User: The target is a lipoyl-binding domain-containing protein from an Alphaproteobacteria bacterium, and the binder is a nanobody. How does the starting design sit on it?

Target: MVLTHGAARLALTVLPARFEPMLDHMPVAAEGAGADEITAPMPGQITRILVEVGDEVVEGQDVAIIEAMKMENVLSAEARGTVREVAVKIGDNLNVDDLILALDLAEDG

Starting design: DVQLQASGGGSVQAGGSLRLSCVASQNVDNLNTLGWYRQVPGSQRERVALIYRDYKLYAGSVEGRFTISRDNAKNSIYLQMNNLKPEDSAVYYCRAQDGGIYWGQGTQVTVSS

The two are predicted to dock like this:
Amino acid sequence: MVLTHGAARLALTVLPARFEPMLDHMPVAAEGAGADEITAPMPGQITRILVEVGDEVVEGQDVAIIEAMKMENVLSAEARGTVREVAVKIGDNLNVDDLILALDLAEDG
Amino acid sequence: DVQLQASGGGSVQAGGSLRLSCVASQNVDNLNTLGWYRQVPGSQRERVALIYRDYKLYAGSVEGRFTISRDNAKNSIYLQMNNLKPEDSAVYYCRAQDGGIYWGQGTQVTVSS
């Protein structure tokens, strides 16, 4: 058995020994779970959606525009994937962390 | 893979106009978002304009002076730059995204006072 003392950061990498039997049921990496969602980083209004369900996107690709404080903010995908859901429509007013898009992240293989 | 070829840069006097062109290797109406960016030495590239279908977005510093457009028949996008200022001097790049991000080669714009 080769394990790190690392924390569950759950974040996390470190696990106490008594949780090791549960690893088979937990995702190997919690990292990237937030990368499958694009959420509002600030309160604002959706002014444009640049993708549709089924579109492929890559990290850095512009996917939505939100107006906050009289300025348009272009939001980008944080990972490669396919758009699974567009949770908003043009004109919606959003609060921080409201879901805008969900992706099915690209898997190797 | 999308290939992009930008052209139309040059030298003009302040108040003048230039039109930049960018020709894509595939039909531009099959591309999601197209745009123009610019960069002065020592700075990051900044977005100048973006077009998505009929939606257009401009940087505040160029709004009212620059117009982005596309011509699907010529597989091209354009940036019409009017009332140019010395601050507009930069290398201009076109950008496309379609399941990836693709950049054109830069074209130099120099505006003298």

Expert: All structures and binding effects here are computed, not measured. Numbering runs sequentially along each chain, with no antibody scheme.

In the binder's CDR2, Y52 lies against target R48 and L50, Y55 against R48 and I65, and L57 against I65 and E72, while R53 forms a salt bridge with target E52. In CDR3, Q97 and I101 cover the target loop spanning V58 to D62. Binder R95 and framework R47 both pair with target D62.

User: Is predicted binding diminished in the T33W variant?

Expert: Yes, greatly. Binder T33, in CDR1, only grazes target L50, and with tryptophan there is no reliable pose. The large ring probably needs more room than this spot offers.

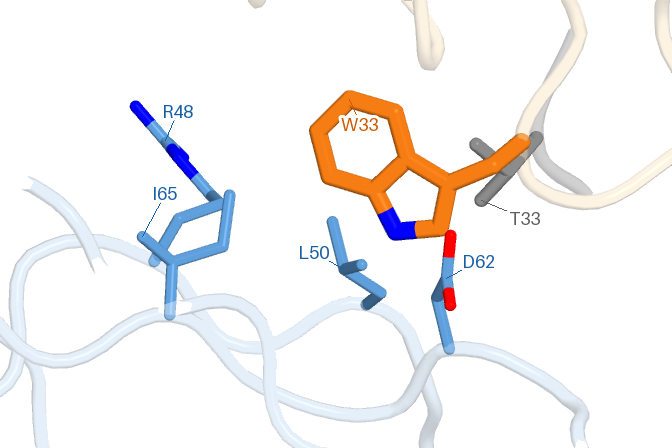
T33W laid onto the earlier pose near target R48, L50, D62 and I65, with the old side chain gray, the new one orange and target residues blue. Throughout, dashed lines are the polar contacts of just the one model drawn; a bond that most other predictions lack is treated as absent in the text.

User: Which direction does binding move with L57F?

Expert: Sharply downward, in the prediction. Binder L57 rests on target I65 and E72, whereas the phenylalanine design finds no convincing placement. Both side chains are hydrophobic, so size or shape is the likely problem.

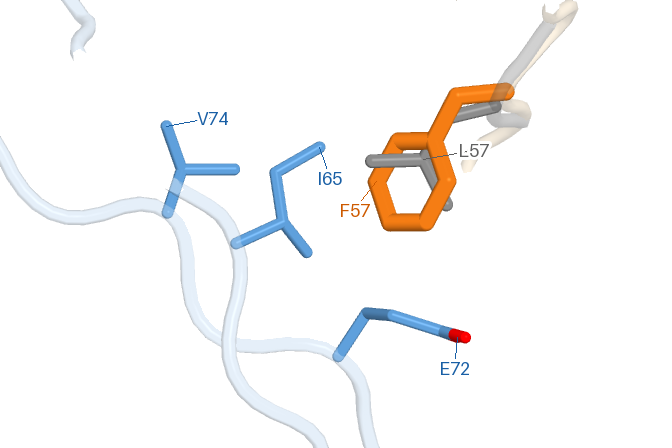
L57F on the earlier pose, with target I65, E72 and V74.

User: What's the binding verdict on Q97E?

Expert: Favorable: stronger predicted binding. Like glutamine, the binder's glutamate lies against target Q61 and D62 and hydrogen-bonds to the D62 backbone. It also brings like charges together at D62, and binder Y52 loses its contact with target R48, so the contacts don't explain the gain. Q97E enters the working design.

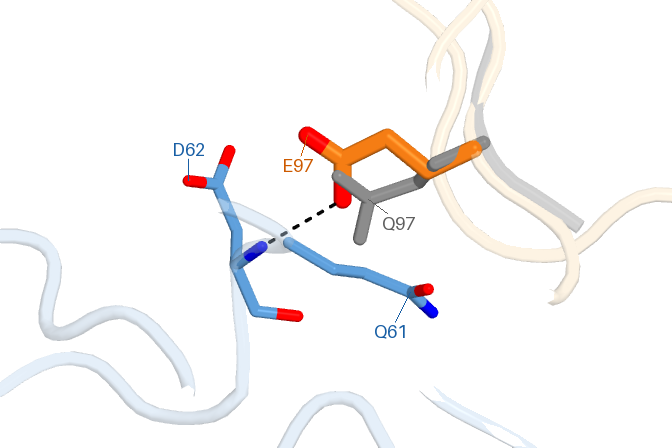
Q97E beside target Q61 and D62.

User: Does R53Y+G99E diminish binding?

Expert: Yes, the predicted loss is large, and no dependable pose remains. Binder R53 gives up the charge that pairs with target E52, while G99, which skims target E56, V58 and Q61, becomes acidic beside an acid. Either swap could be responsible.

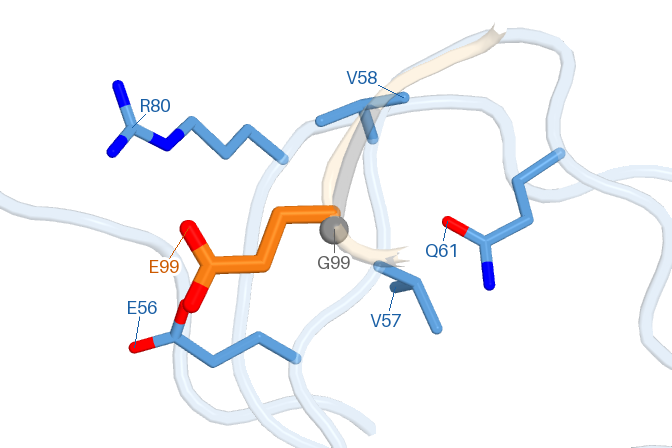
G99E on the earlier pose, with target E56, V58 and Q61.

User: Which way does Y52H move it?

Expert: Upward, by the prediction. In the working design, binder Y52 only leans on target L50. Histidine keeps that contact and adds hydrogen bonds to target R48 and the L50 backbone, with its own backbone also bonding to R48. A smaller ring with polar nitrogens seems to suit this strand edge. Y52H is carried forward.

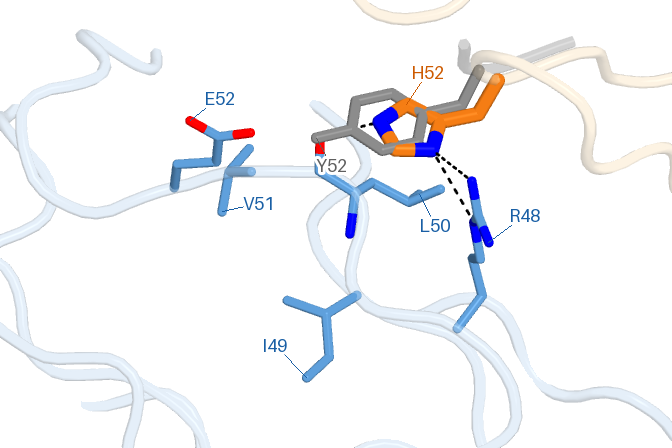
Y52H beside target R48, I49 and L50.

User: What's the verdict on V28I+D98G?

Expert: Favorable: binding is predicted to strengthen. Binder position 28, in CDR1, has no lasting target contact with either residue. Binder D98 brushes target Q61, and glycine brushes E56 and Q61. The notable change is at binder N32, which gains hydrogen bonds to target D55 and Q61. Removing an acidic side chain may let the loops settle closer, though neither swap can be credited alone. Both join the working design.

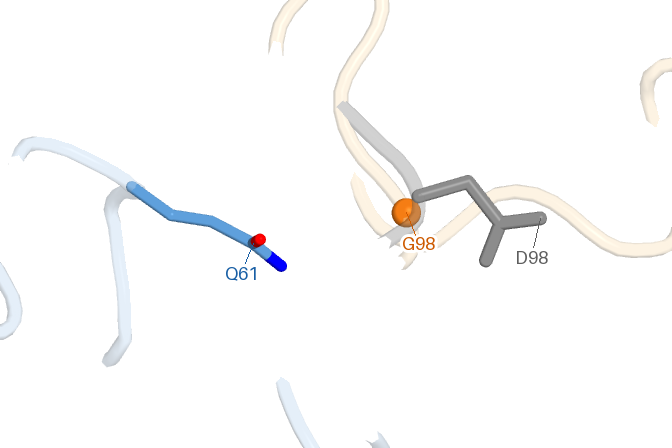
D98G near target Q61.

User: Is binding diminished with H52V?

Expert: Yes, severely in the prediction. Binder H52 hydrogen-bonds to target R48 and rests on L50, but the valine design has no credible pose. Valine's short, nonpolar side chain cannot hydrogen-bond and may not reach as far as either ring.

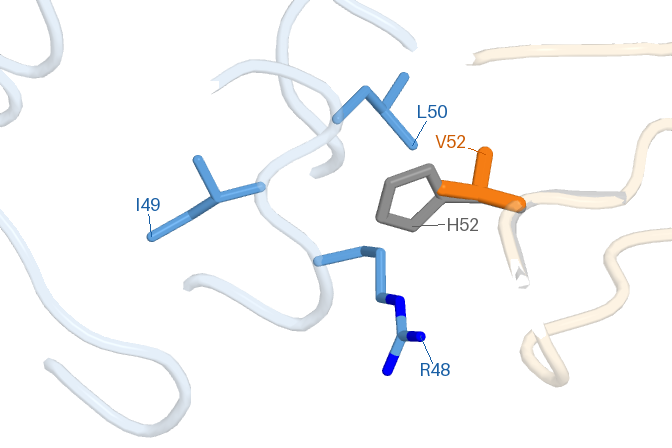
H52V on the earlier pose, with target R48, I49 and L50.

User: Where does binding go with N32E?

Expert: Far downward, as modelled. Binder N32 hydrogen-bonds to target D55, Q61 and the L50 backbone. Glutamate loses all of these and puts a negative charge near D55, so repulsion probably compounds the loss of a hydrogen-bond donor.

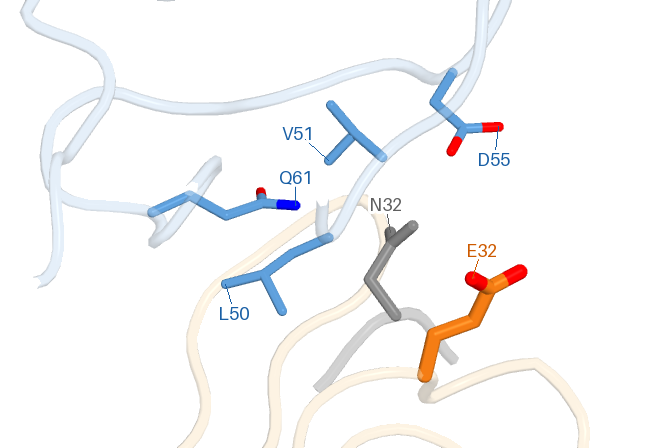
N32E near target L50, D55 and Q61.

User: What's the verdict on D54L?

Expert: Unfavorable: much weaker predicted binding. Binder D54, in CDR2, forms a salt bridge with target R48. Leucine cannot pair with that positive charge, which may be why no trustworthy pose emerges.

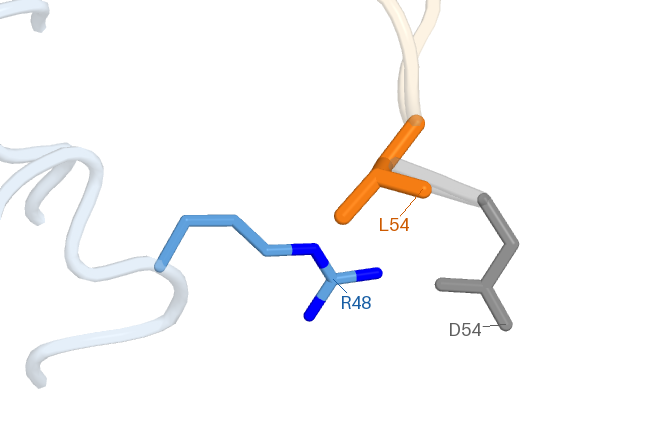
D54L beside target R48.

User: Does G98R diminish binding?

Expert: Yes, a steep drop is predicted. Binder G98 lightly touches target E56 and Q61, while arginine holds no steady contact. Binder N32 loses its bonds to target D55 and Q61, and binder E97 stops packing against target D62. Binder Y55 gains a hydrogen bond to target E72 and L57 regains target I65, but these apparently don't compensate.

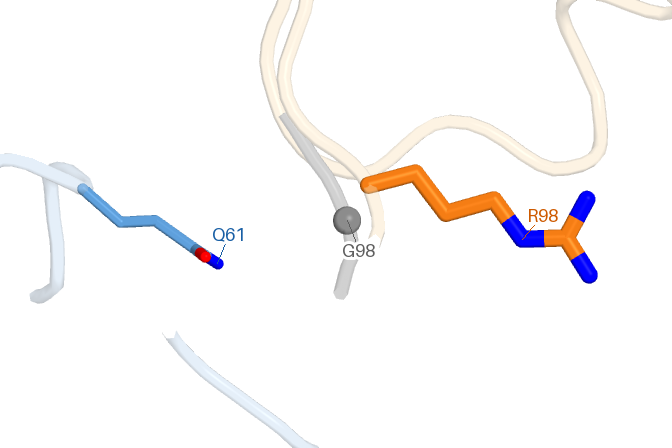
G98R near target Q61.

User: Which direction does binding take with G98T?

Expert: Downward in the prediction, though less than with arginine. Threonine also trades glycine's light touch for no lasting contact, and binder N32 again loses target D55 and Q61. Those bonds are missing with aspartate, arginine and threonine at binder 98, suggesting that they depend on glycine's small size or flexibility.

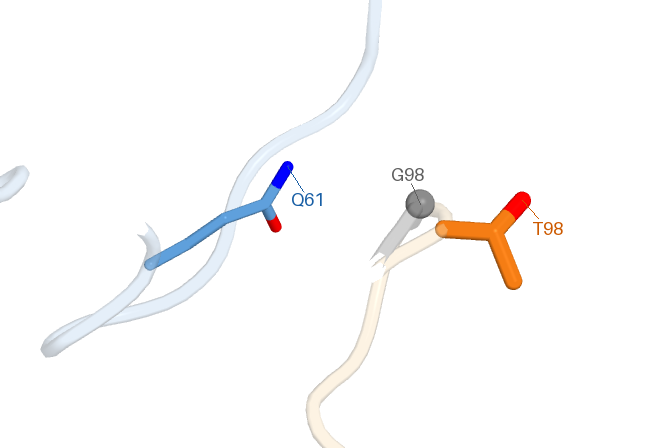
G98T near target Q61.

User: And the verdict on Y55D?

Expert: Unfavorable: predicted binding is far weaker, with no reliable pose. The ring of binder Y55 lies against target R48 and I65. Aspartate could in principle pair with arginine, but the broad packing surface seems to matter more here.

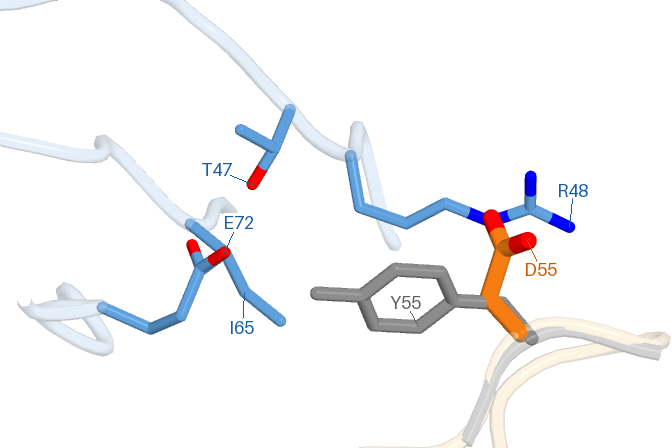
Y55D on the earlier pose, with target T47, R48, I65 and E72.

User: Is binding diminished in the E97S variant?

Expert: Yes, heavily, according to the prediction. Serine keeps the contact with target Q61 but loses the packing and backbone hydrogen bond at target D62. Binder N32 lets go of target D55 and Q61, and binder G99 loses a backbone-to-backbone hydrogen bond with target E56. Serine may be too short to hold CDR3 in place.

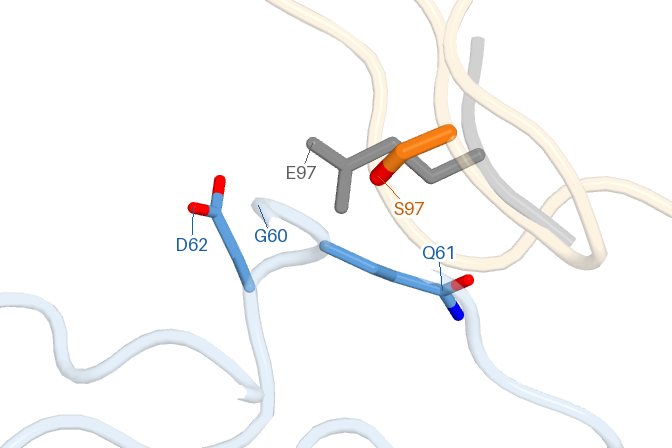
E97S beside target G60, Q61 and D62.

User: Which way does binding move with L57N?

Expert: Steeply downward, as computed. Binder L57 rests on target E72 in the working design, and asparagine, similar in size but polar, yields no convincing pose. Together with the phenylalanine result, this suggests that both leucine's shape and its nonpolar character count.

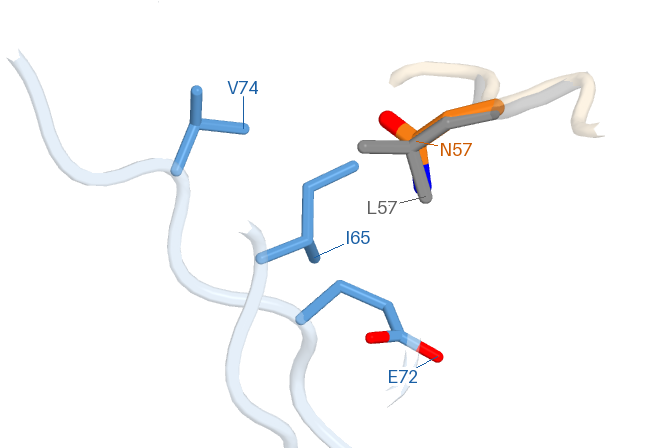
L57N on the earlier pose, with target I65, E72 and V74.

User: What's the verdict on E97Q?

Expert: Unfavorable: much weaker predicted binding. Restoring glutamine keeps the packing on target Q61 and D62 and the bond to the D62 backbone, and removes the like-charge pairing. Yet, as with serine, binder N32 loses target D55 and Q61, and binder G99 loses target E56. Length alone is therefore not enough. Glutamate's charge may help organize the binder's loops, though the contacts don't show how.

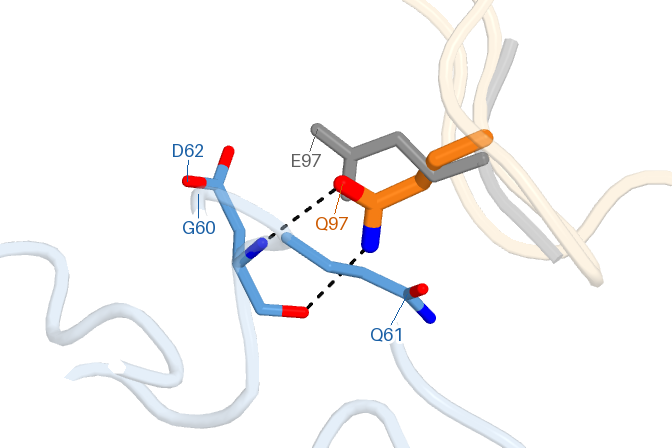
E97Q beside target G60, Q61 and D62.

User: Does G99K diminish binding?

Expert: Yes, it is predicted to be weaker. The backbone bond from binder G99 to target E56 disappears, and lysine merely grazes target V58 and R80. Binder L57 picks up target I65, but binder N32 loses its bonds to target L50, D55 and Q61. A side chain here probably obstructs the loop's close approach.

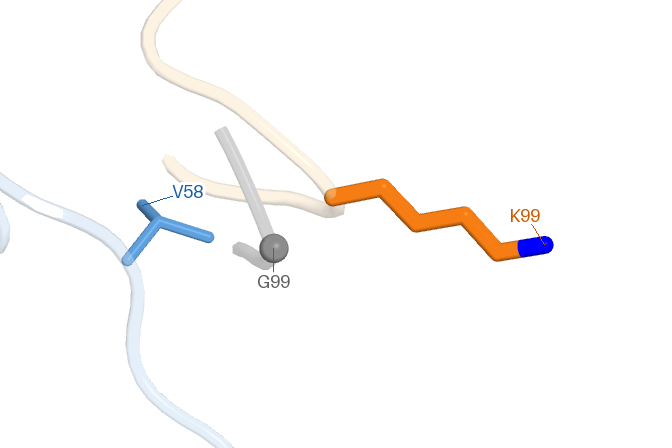
G99K near target V58, with the old binder laid onto the new pose.

User: Which direction does binding move with L50R?

Expert: Far downward, in the prediction. The binder's own L50, in CDR2, only just reaches target D62 and I65, and arginine leaves no dependable pose. Despite the nearby acid, a long, charged side chain may not fit this space.

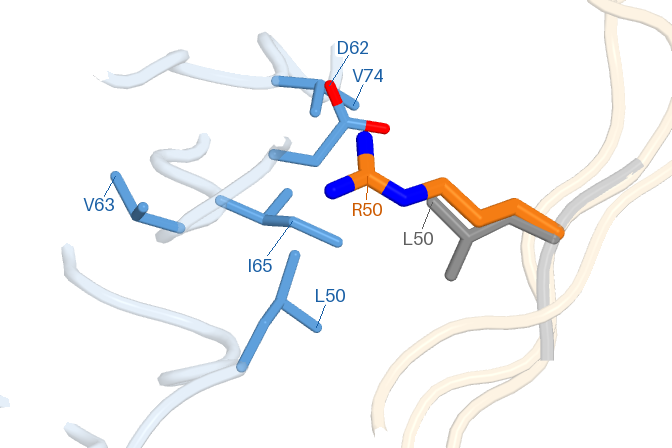
Binder L50R on the earlier pose, with target L50, D62, I65 and V74.

User: Which design is best overall, and what does this target want from a binder?

Expert: The best carries V28I+Y52H+Q97E+D98G. It has a confidently modelled interface and far stronger predicted binding than the start.

Final design: DVQLQASGGGSVQAGGSLRLSCVASQNIDNLNTLGWYRQVPGSQRERVALIHRDYKLYAGSVEGRFTISRDNAKNSIYLQMNNLKPEDSAVYYCRAEGGGIYWGQGTQVTVSS

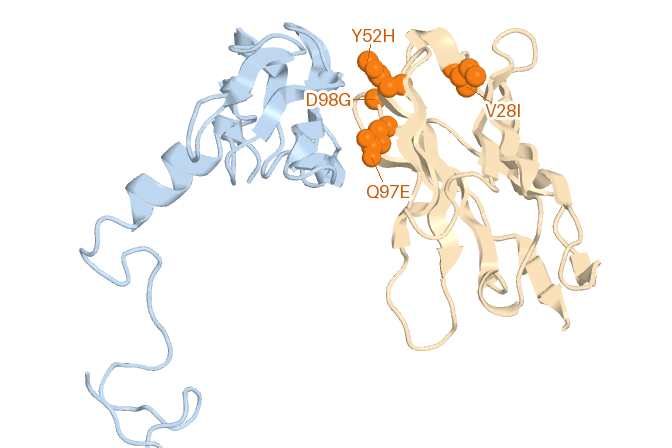
The whole final complex, with the target pale blue, the binder pale orange and the side chains that differ from the start as orange spheres.

Around target R48, L50, I65 and E72, the predictions favor a hydrogen-bonding histidine at binder 52, an acid at 54, an aromatic ring at 55 and leucine at 57. Binder R53 and R47 supply positive charges opposite target E52 and D62, though neither is varied alone.

Along the target stretch from D55 to D62, they favor a neutral hydrogen-bond donor at binder 32, glutamate at 97 despite the neighboring acid, and glycines at 98 and 99. Binder R95 bonds to the target G60 backbone, and I101 covers target V58, G60 and Q61.

They disfavor added bulk at binder 33, 50 and 57, a polar residue at 57, an acid facing target D55, and side chains on the two glycines. Charge matching alone is a poor guide here, since several swaps predicted to weaken binding also cost hydrogen bonds elsewhere, especially those of binder N32.